Client: The target is a bacterial type II toxin-antitoxin system toxin of the RelE/ParE family.

Target sequence: MTAKPYRIEWRPMAREDLRAILRYIGKDNPAGAKSFGKELREKTKTLARHPELGRHGRPGLPEWLRELIVHPNYIVFYRVLAQARTVEILRVKHAAQKTP

Starting nanobody: EVQLLESGGGEVQPGGSLRLSCAASGFTISDYNVTWYRQAPGKQREWVSVIWSAGLTFYAESVKGRFTISRDNAKNTLYLQMSSLRAEDTAVYYCAKPKGDGTDDKGLYWGQGTLVTVKP

The two are predicted to dock like this:
């Protein structure tokens, strides 16, 4: 209750990523797009008090890059700027998967 | 089996340009985060850049603005376009692909490397 929350800052590319995903889902599933948007906003808001929630340090990725799984198929990429007390939302992307 | 074959290294003057290639086989390059690393003599291997599906890219601060990672999915090949090269860019450059599905800590497959020398 006394801890100061981090500010959440959405970079332009992250905002564009989100708009594209919502348009894509919404073509065939408007209710699903609305639900996804709400879940994403709620999950990213948790980073204000829990900025280190997302996984980092995966092979091939830099240590400062964090990943928060929002949905089984979607990842929020973000960075914690501790001195500025800011969480930068960098990208929102569909997780890579192999399909038969 | 997974194979990664780097090429395009060589000697270049400061301020010059090179394009490195990494031919991949045994997997579809666009399905994974695929990464360039480099290792200068006597130094630890250093992360340089990564490209992910849908064109997501990140760069080390030391190369941002000078290097561009890209791929050609039809050729299953990763590229690193290097410009404004400096002496500190001298290194063996490696491409790498995560083991497994890339969401765990099982390490990387590595190429054999290609040497880039920036002469003073």
């Amino acid at each position: 209750m006394t801890a100061k929350p981090y500010r959440i800052e959405w970079r332009p590319m992250a905002r564009e990523d989100l708009r594209a995903i919502l348009r894509y889902i919404g073509k065939d599933n408007p209710a699903g797009a609305k639900s996804f948007g709400k879940e994403l906003r709620e999950k990213t808001k948790t980073l204000a008090r829990h900025p280190e929630l997302g996984r980092h340090g995966r092979p091939g990725l830099p240590e400062w890059l964090r990943e928060l799984i929002v949905h089984p198929n979607y990842i929020v990429f973000y960075r914690v700027l501790a001195q500025a007390r800011t969480v930068e939302i960098l990208r929102v992307k569909h997780a890579a998967q192999k399909t038969p | 089996e997974v194979q990664l074959l780097e090429s395009g290294g060589g000697e270049v003057q400061p301020g010059g340009s090179l394009r490195l290639s990494c031919a991949a086989s045994g997997f579809t390059i666009s399905d994974y985060n695929v990464t360039w690393y480099r290792q200068a003599p006597g130094k630890q291997r250093e992360w340089v850049s990564v490209i992910w599906s849908a064109g997501l890219t990140f760069y080390a601060e030391s190369v941002k603005g000078r290097f561009t990672i890209s791929r050609d999915n039809a050729k299953n090949t990763l590229y690193l376009q290097m410009s404004s090269l400096r002496a500190e860019d001298t290194a063996v450059y490696y491409c790498a692909k995560p083991k497994g599905d890339g969401t765990d800590d099982k390490g990387l497959y590595w190429g054999q490397g290609t040497l880039v020398t920036v002469k003073p």

Consultant: All the structures and binding outcomes here are computed predictions, not experimental measurements.

Client: Numbering each chain sequentially, how well does the nanobody bind after S53T+L56W+T103L?

Consultant: Less well than before, the prediction says. In the starting design, our baseline, CDR2 residue L56 rests against target F77 and R91, the backbone of CDR3 residue T103 hydrogen-bonds to target R55, and S53 in CDR2 has no stable contact. The mutant cannot be placed reliably on the target, so no single substitution can be blamed.

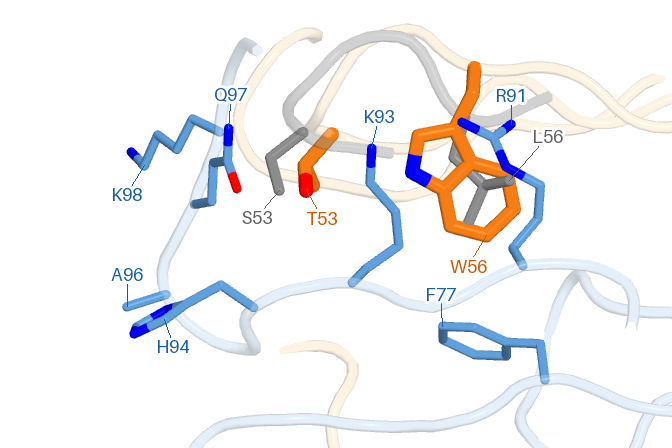
L56W and S53T near target F77, R91 and K98, with old side chains gray, new ones orange and target residues blue. Only one of the repeated predictions is pictured each time, with dashes for its possible hydrogen bonds; the text follows the consensus of the predictions, so the two can differ.

Client: How does W52D+F58M+D105V fare against the baseline?

Consultant: It is predicted to fare worse. In the baseline's CDR2, W52 lies against target L61 and F77, and F58 against target W64, L65 and L90. D105 in CDR3 only grazes target P59. The mutant has no dependable binding arrangement. Putting a charged aspartate on that hydrophobic surface is a plausible cause, though the other substitutions may contribute.

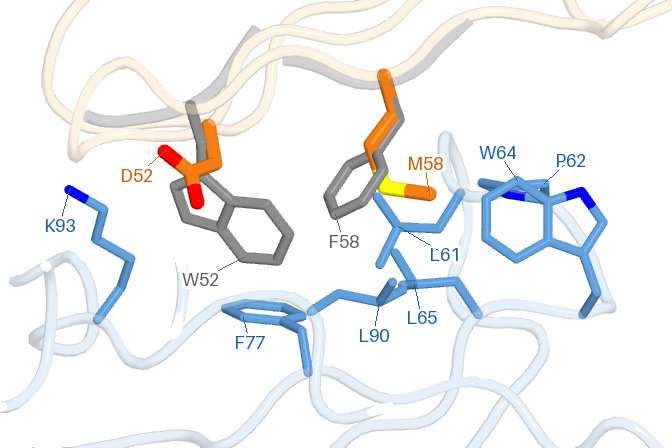
W52D and F58M, overlaid on the baseline's pose, near target L61, W64, L65, F77 and L90.

Client: Suppose S30R is introduced. What happens to binding?

Consultant: Little change is expected. Neither serine nor arginine at this CDR1 position keeps a contact with the target, so the added charge seems to have no partner.

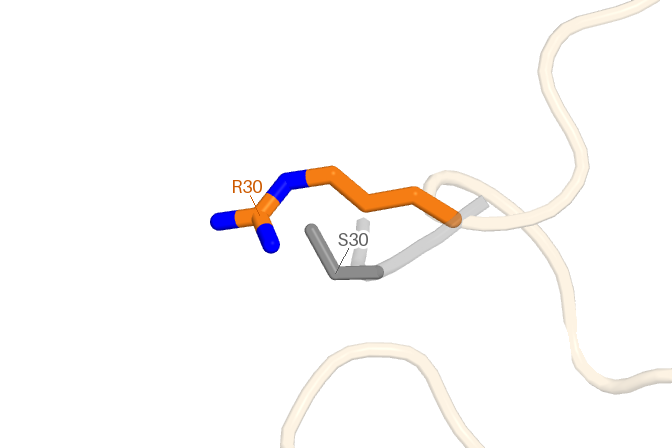
S30R, with no target residue close enough to draw.

Client: After A54I, how well does it bind?

Consultant: About as well as before, as modelled. A54 in CDR2 just brushes target K93. The larger isoleucine brushes target K93 and H94 without settling against either, and the baseline keeps alanine.

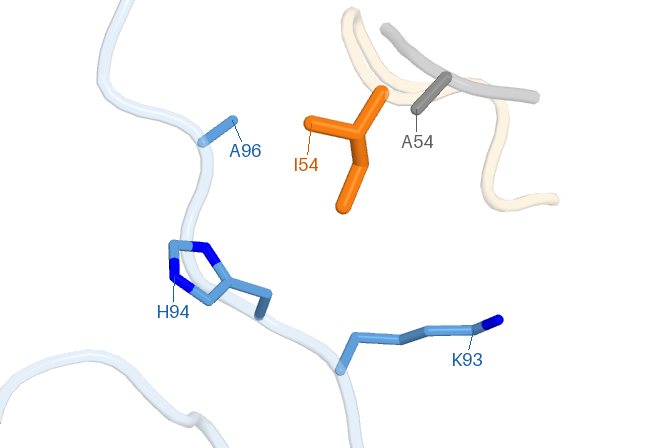
A54I near target K93, H94 and A96, with the old binder overlaid on the new pose.

Client: How does the T35L mutant compare?

Consultant: It fares worse in the prediction. T35 in CDR1 sits against target G60 and hydrogen-bonds to its backbone, whereas the mutant has no trustworthy placement. Leucine is bulkier and lacks a hydroxyl, which probably suits this close approach to a loop backbone poorly.

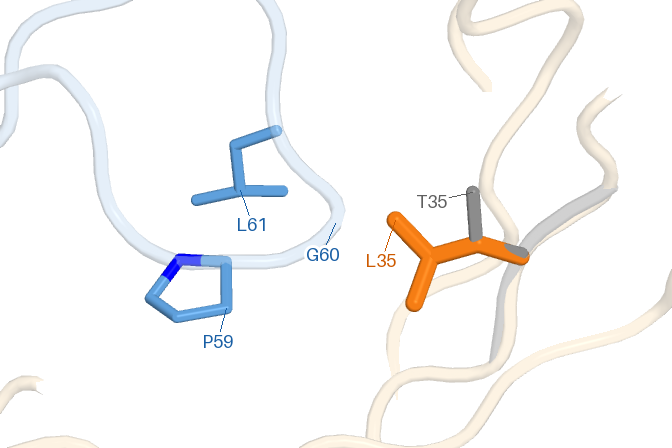
T35L, overlaid on the baseline's pose, beside target P59, G60 and L61.

Client: What would G107S do to binding?

Consultant: Very little, by the computed result. G107 in CDR3 skims target P59, and serine holds no contact. Elsewhere, binder S53 gains a hydrogen bond to the backbone of target K98, while binder Y37 loses its packing against target G60. These shifts may offset each other.

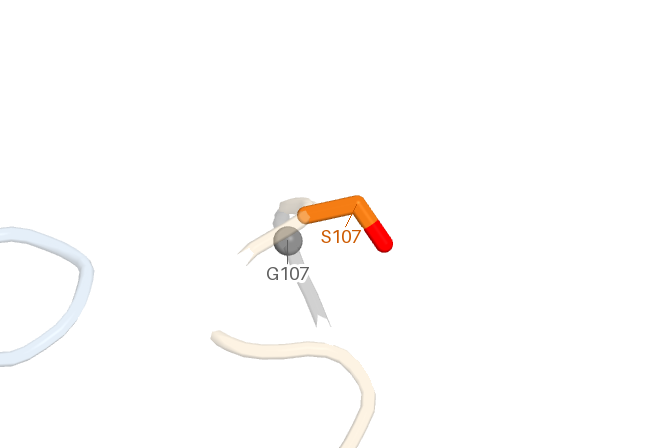
G107S, with the old binder overlaid on the new pose and no target residue near enough to draw.

Client: How well does it bind after V50N+W52Q+D105R?

Consultant: It is expected to bind less well. The baseline's V50 and W52 both cover target L61, W52 also meets target F77, and D105 is marginal. The mutant's position on the target is uncertain. Polar amides probably match those nonpolar side chains badly, but their effect cannot be separated from that of D105R.

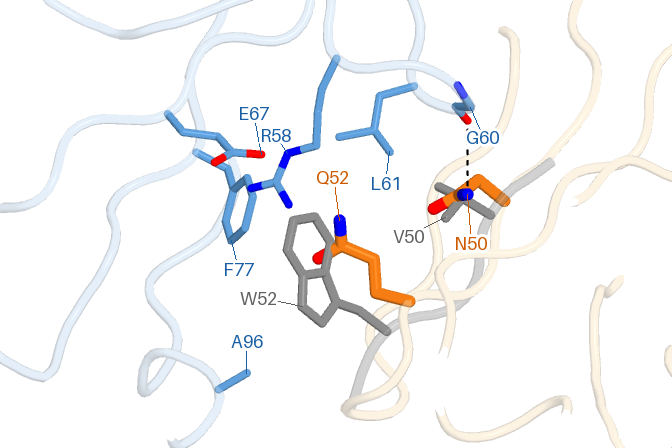
V50N and W52Q near target R58, L61 and F77.

Client: Could you describe how N33Y fares?

Consultant: It fares better in the prediction and becomes the baseline. N33 in CDR1 hydrogen-bonds to the backbone of target P59. Tyrosine preserves such a bond and also lies against target R58, P59 and L61, so the gain probably comes from pairing a broad ring with a polar group. Contacts around target G60 shift too: binder L108 gains packing there, T35 loses its packing and hydrogen bond, and W47 loses its hydrogen bond.

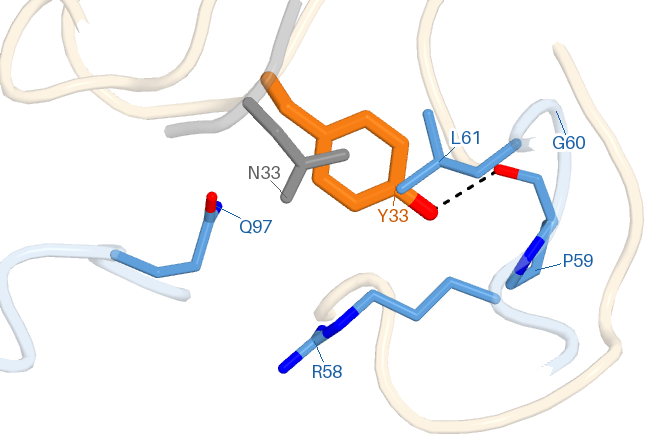
N33Y beside target R58, P59, G60 and L61.

Client: Suppose S53T+L56F+K106H is added to that baseline. What happens?

Consultant: Predicted binding hardly changes. Binder position 53 trades a hydrogen bond to the backbone of target K98 for packing against target Q97. L56 touches target F77, R91 and K93, while phenylalanine retains F77 and K93. In CDR3, position 106 only grazes target P59 either way. The exchange looks roughly even, and none of it is kept.

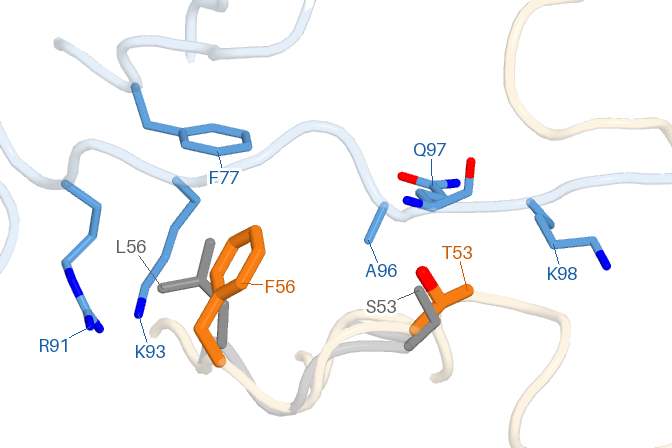
S53T and L56F near target F77, R91, K93, Q97 and K98.

Client: With Y33 in place, how well does it bind after A54I?

Consultant: Better than before, as modelled, so I54 is carried forward. Alanine has no lasting contact here, whereas isoleucine rests against K93 on a target strand, plausibly along the lysine's hydrocarbon stem. The same substitution is neutral in the starting design, which suggests that Y33 alters how the nanobody sits enough for isoleucine to reach. A substitution's value can depend on the rest of the binder.

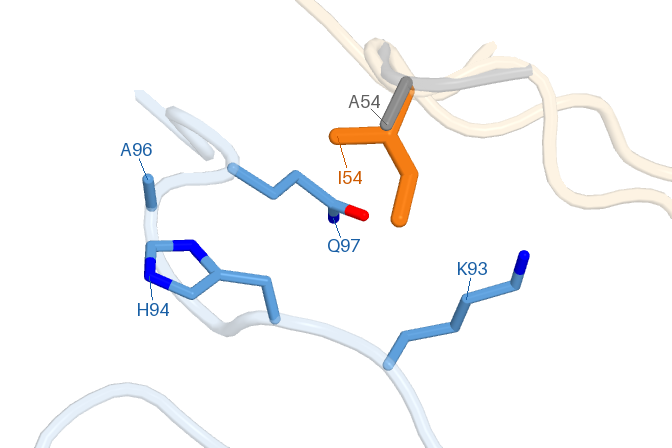
A54I in the Y33 binder, near target K93, H94 and Q97.

Client: How does W52L+L56V+T103W fare against that?

Consultant: It is predicted to fare better, and all three join the baseline. Both CDR2 side chains shrink: position 52 keeps target F77 but gives up R58 and L61, and position 56 keeps target R91 and K93 but gives up F77. In CDR3, T103 touches only target R55, while tryptophan spreads across R55, H56, R58 and E67.

Binder Y33 and T35 also gain packing against target G60, and T35 recovers its hydrogen bond there, though binder G102 loses its backbone bond to target R58. An indole suits the flat faces of arginine and histidine, making W103 an attractive explanation, but this mutant alone cannot divide the credit.

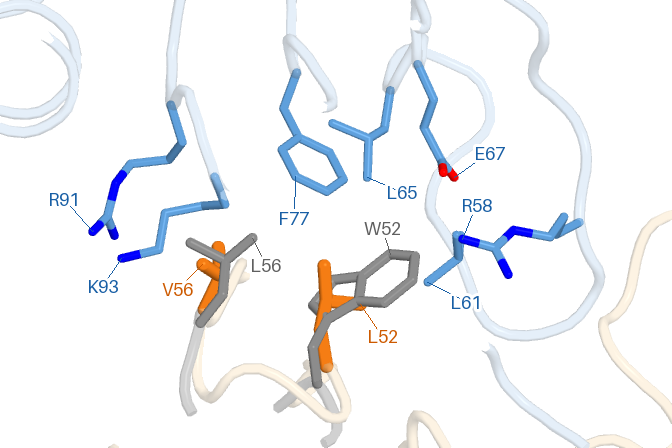
W52L and L56V near target R58, L61, F77, R91 and K93.

Client: What would S30R do on this baseline?

Consultant: Again, little change is expected. Where serine has no stable contact, arginine now hydrogen-bonds to the backbone of target T99. A bond so near the chain's end may scarcely repay the cost of restraining a flexible side chain, and S30 stays.

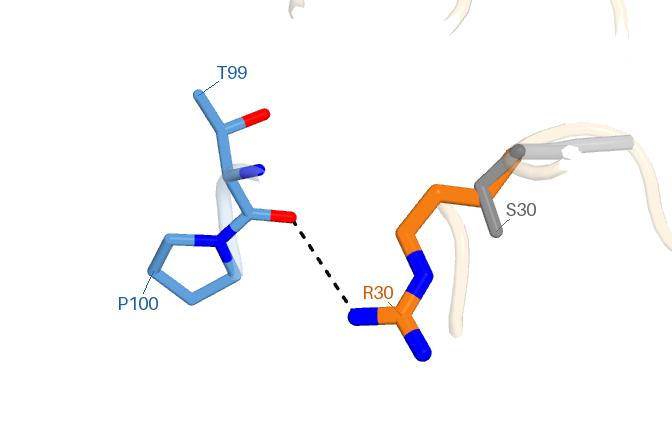
S30R near target T99 and P100.

Client: After Y32H, how well does it bind?

Consultant: About as well as before, in the prediction. Neither ring at this CDR1 position steadily engages the target, so there seems to be little to gain or lose.

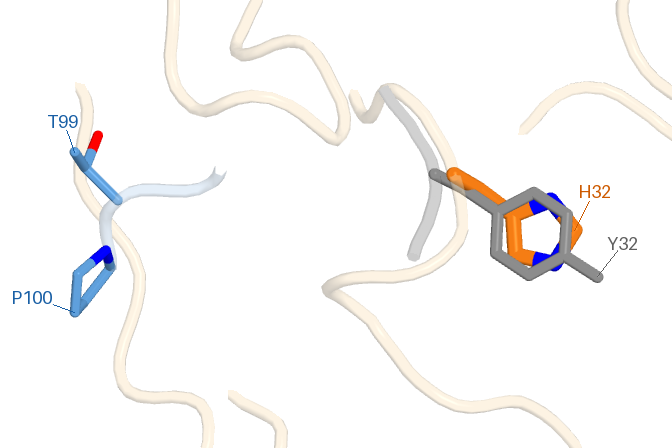
Y32H near target T99 and P100.

Client: How does W103P compare with the baseline?

Consultant: Its computed binding is worse. Proline retains none of tryptophan's contacts with target R55, H56, R58 and E67. Binder D101 also loses its backbone hydrogen bond to target R58, and new packing of binder D105 against target P59 evidently does not compensate. This supports a role for the indole, although proline may also distort CDR3.

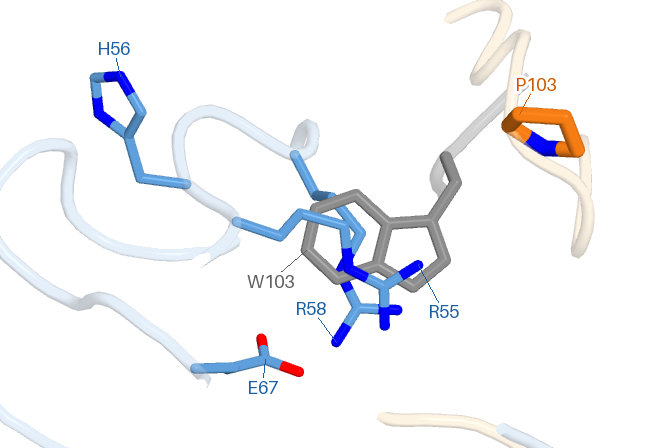
W103P beside target R55, H56, R58 and E67.

Client: Suppose W103P+K106R+G107P is introduced. What happens to binding?

Consultant: It is predicted to weaken greatly. The W103 contacts and the bond from binder D101 to target R58 disappear again. Position 106 goes from no stable contact to brushing target P59, and position 107 does the reverse. The drop exceeds that of W103P alone, perhaps because another proline further constrains CDR3, but K106R and G107P cannot be told apart here.

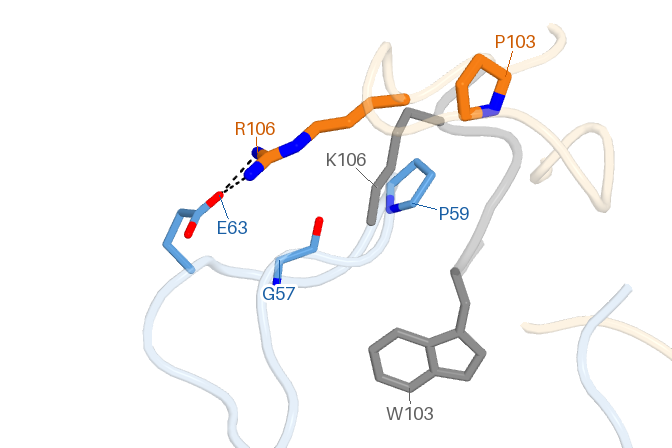
W103P and K106R near target G57, P59 and E63, with the old binder overlaid on the new pose.

Client: How well does it bind after G102D?

Consultant: Less well, as modelled. G102 in CDR3 lightly touches target R58 and P59. Aspartate holds no contact, despite the nearby positive charge. Binder D101 loses its backbone bond to target R58, and binder T35 its packing against target G60. Glycine may permit a loop shape that aspartate disfavors.

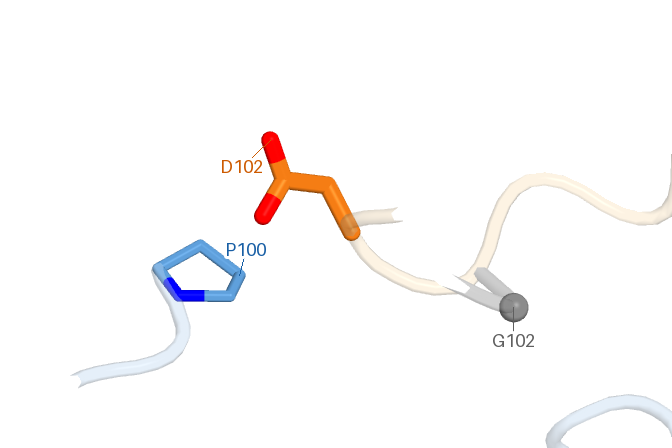
G102D near target P100, with the old binder overlaid on the new pose.

Client: How does G100S fare?

Consultant: About equally, by prediction. Neither residue at this CDR3 position maintains a target contact. Binder K106 gains packing against target P59 without a clear benefit, and the baseline stands.

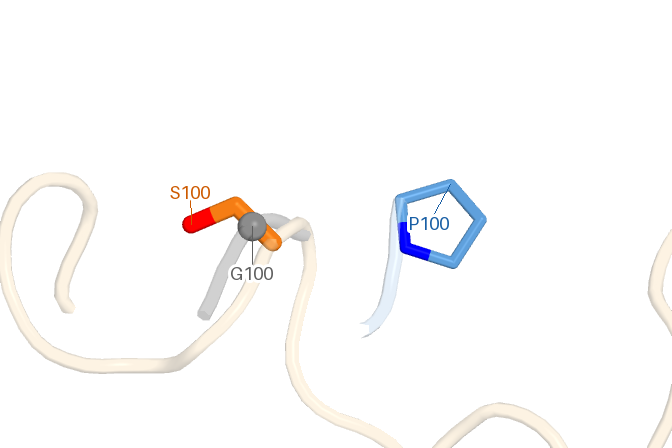
G100S near target P100.

Client: What would happen with L108N?

Consultant: Binding is expected to weaken sharply. L108 in CDR3 rests against target P59, while asparagine only skims target P59 and G60. A polar amide is probably a poor replacement for leucine against proline's nonpolar ring, though that contact alone may not explain so large a loss.

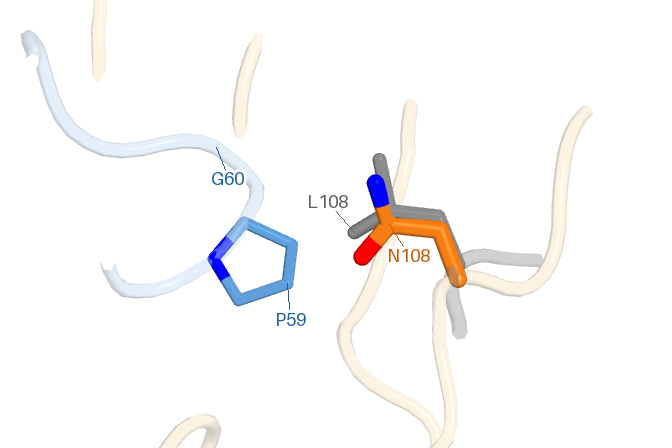
L108N beside target P59 and G60.

Client: After Y32V, how well does it bind?

Consultant: Predicted binding is about the same. Valine, like tyrosine, makes no lasting contact. Together with Y32H, this suggests that position 32 needs no particular ring in this baseline.

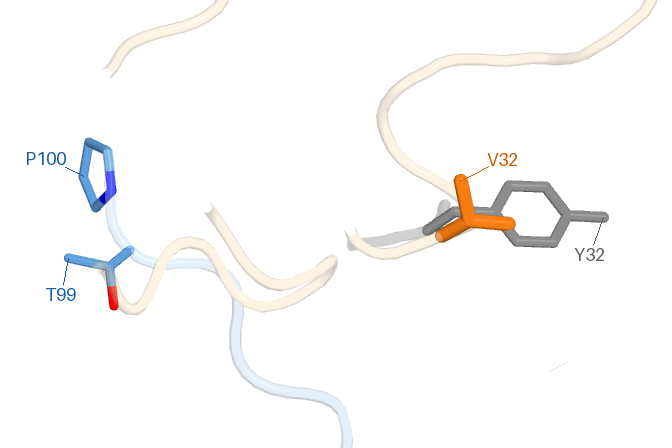
Y32V near target T99 and P100.

Client: Which design is best overall?

Consultant: The one carrying N33Y+W52L+A54I+L56V+T103W. It is predicted to bind far better than the starting nanobody, and its interface is modelled with confidence.

Its sequence: EVQLLESGGGEVQPGGSLRLSCAASGFTISDYYVTWYRQAPGKQREWVSVILSIGVTFYAESVKGRFTISRDNAKNTLYLQMSSLRAEDTAVYYCAKPKGDGWDDKGLYWGQGTLVTVKP

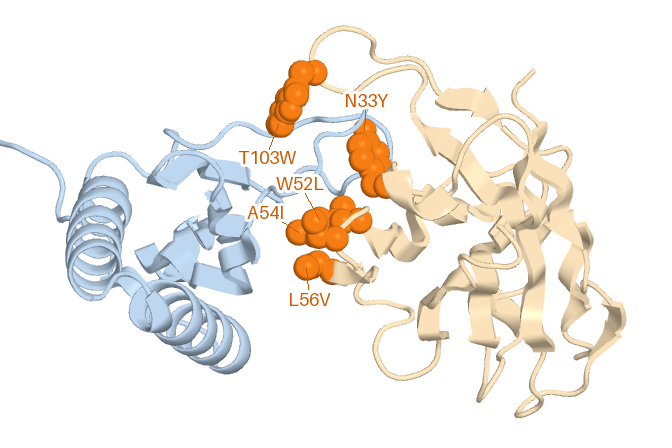
The whole final complex, with the target pale blue, the binder pale orange and side chains that differ from the start as orange spheres.

Client: What does this target want from a binder?

Consultant: The predictions favor a close fit around the target's loop from R55 to P62. Its backbone takes hydrogen bonds from binder Y33 at P59, and from T35 and the framework residues Y37 and W47 at G60. Its nonpolar side chains are covered by binder L108 at P59, V50 at L61 and W47 at P62. Large aromatics are favored at binder positions 33 and 103, a small hydroxyl-bearing residue at 35 and a hydrophobic one at 108.

Alongside that loop, the predictions favor a hydrophobic CDR2. Binder L52, I54 and V56 together cover the target's strand residues F77, R91 and K93, while binder F58 meets target W64, L65, F77 and L90. Medium-sized aliphatic side chains appear sufficient at 52 and 56, at least with W103 present.

They disfavor leucine at binder position 35, asparagine at 108, aspartate at 102 and proline at 103, the last two costing the backbone bond between binder D101 and target R58. Polar residues at binder positions 50 and 52 also look risky, though that evidence comes only from combined substitutions. Changes at 30, 32 and 100 offer little predicted gain.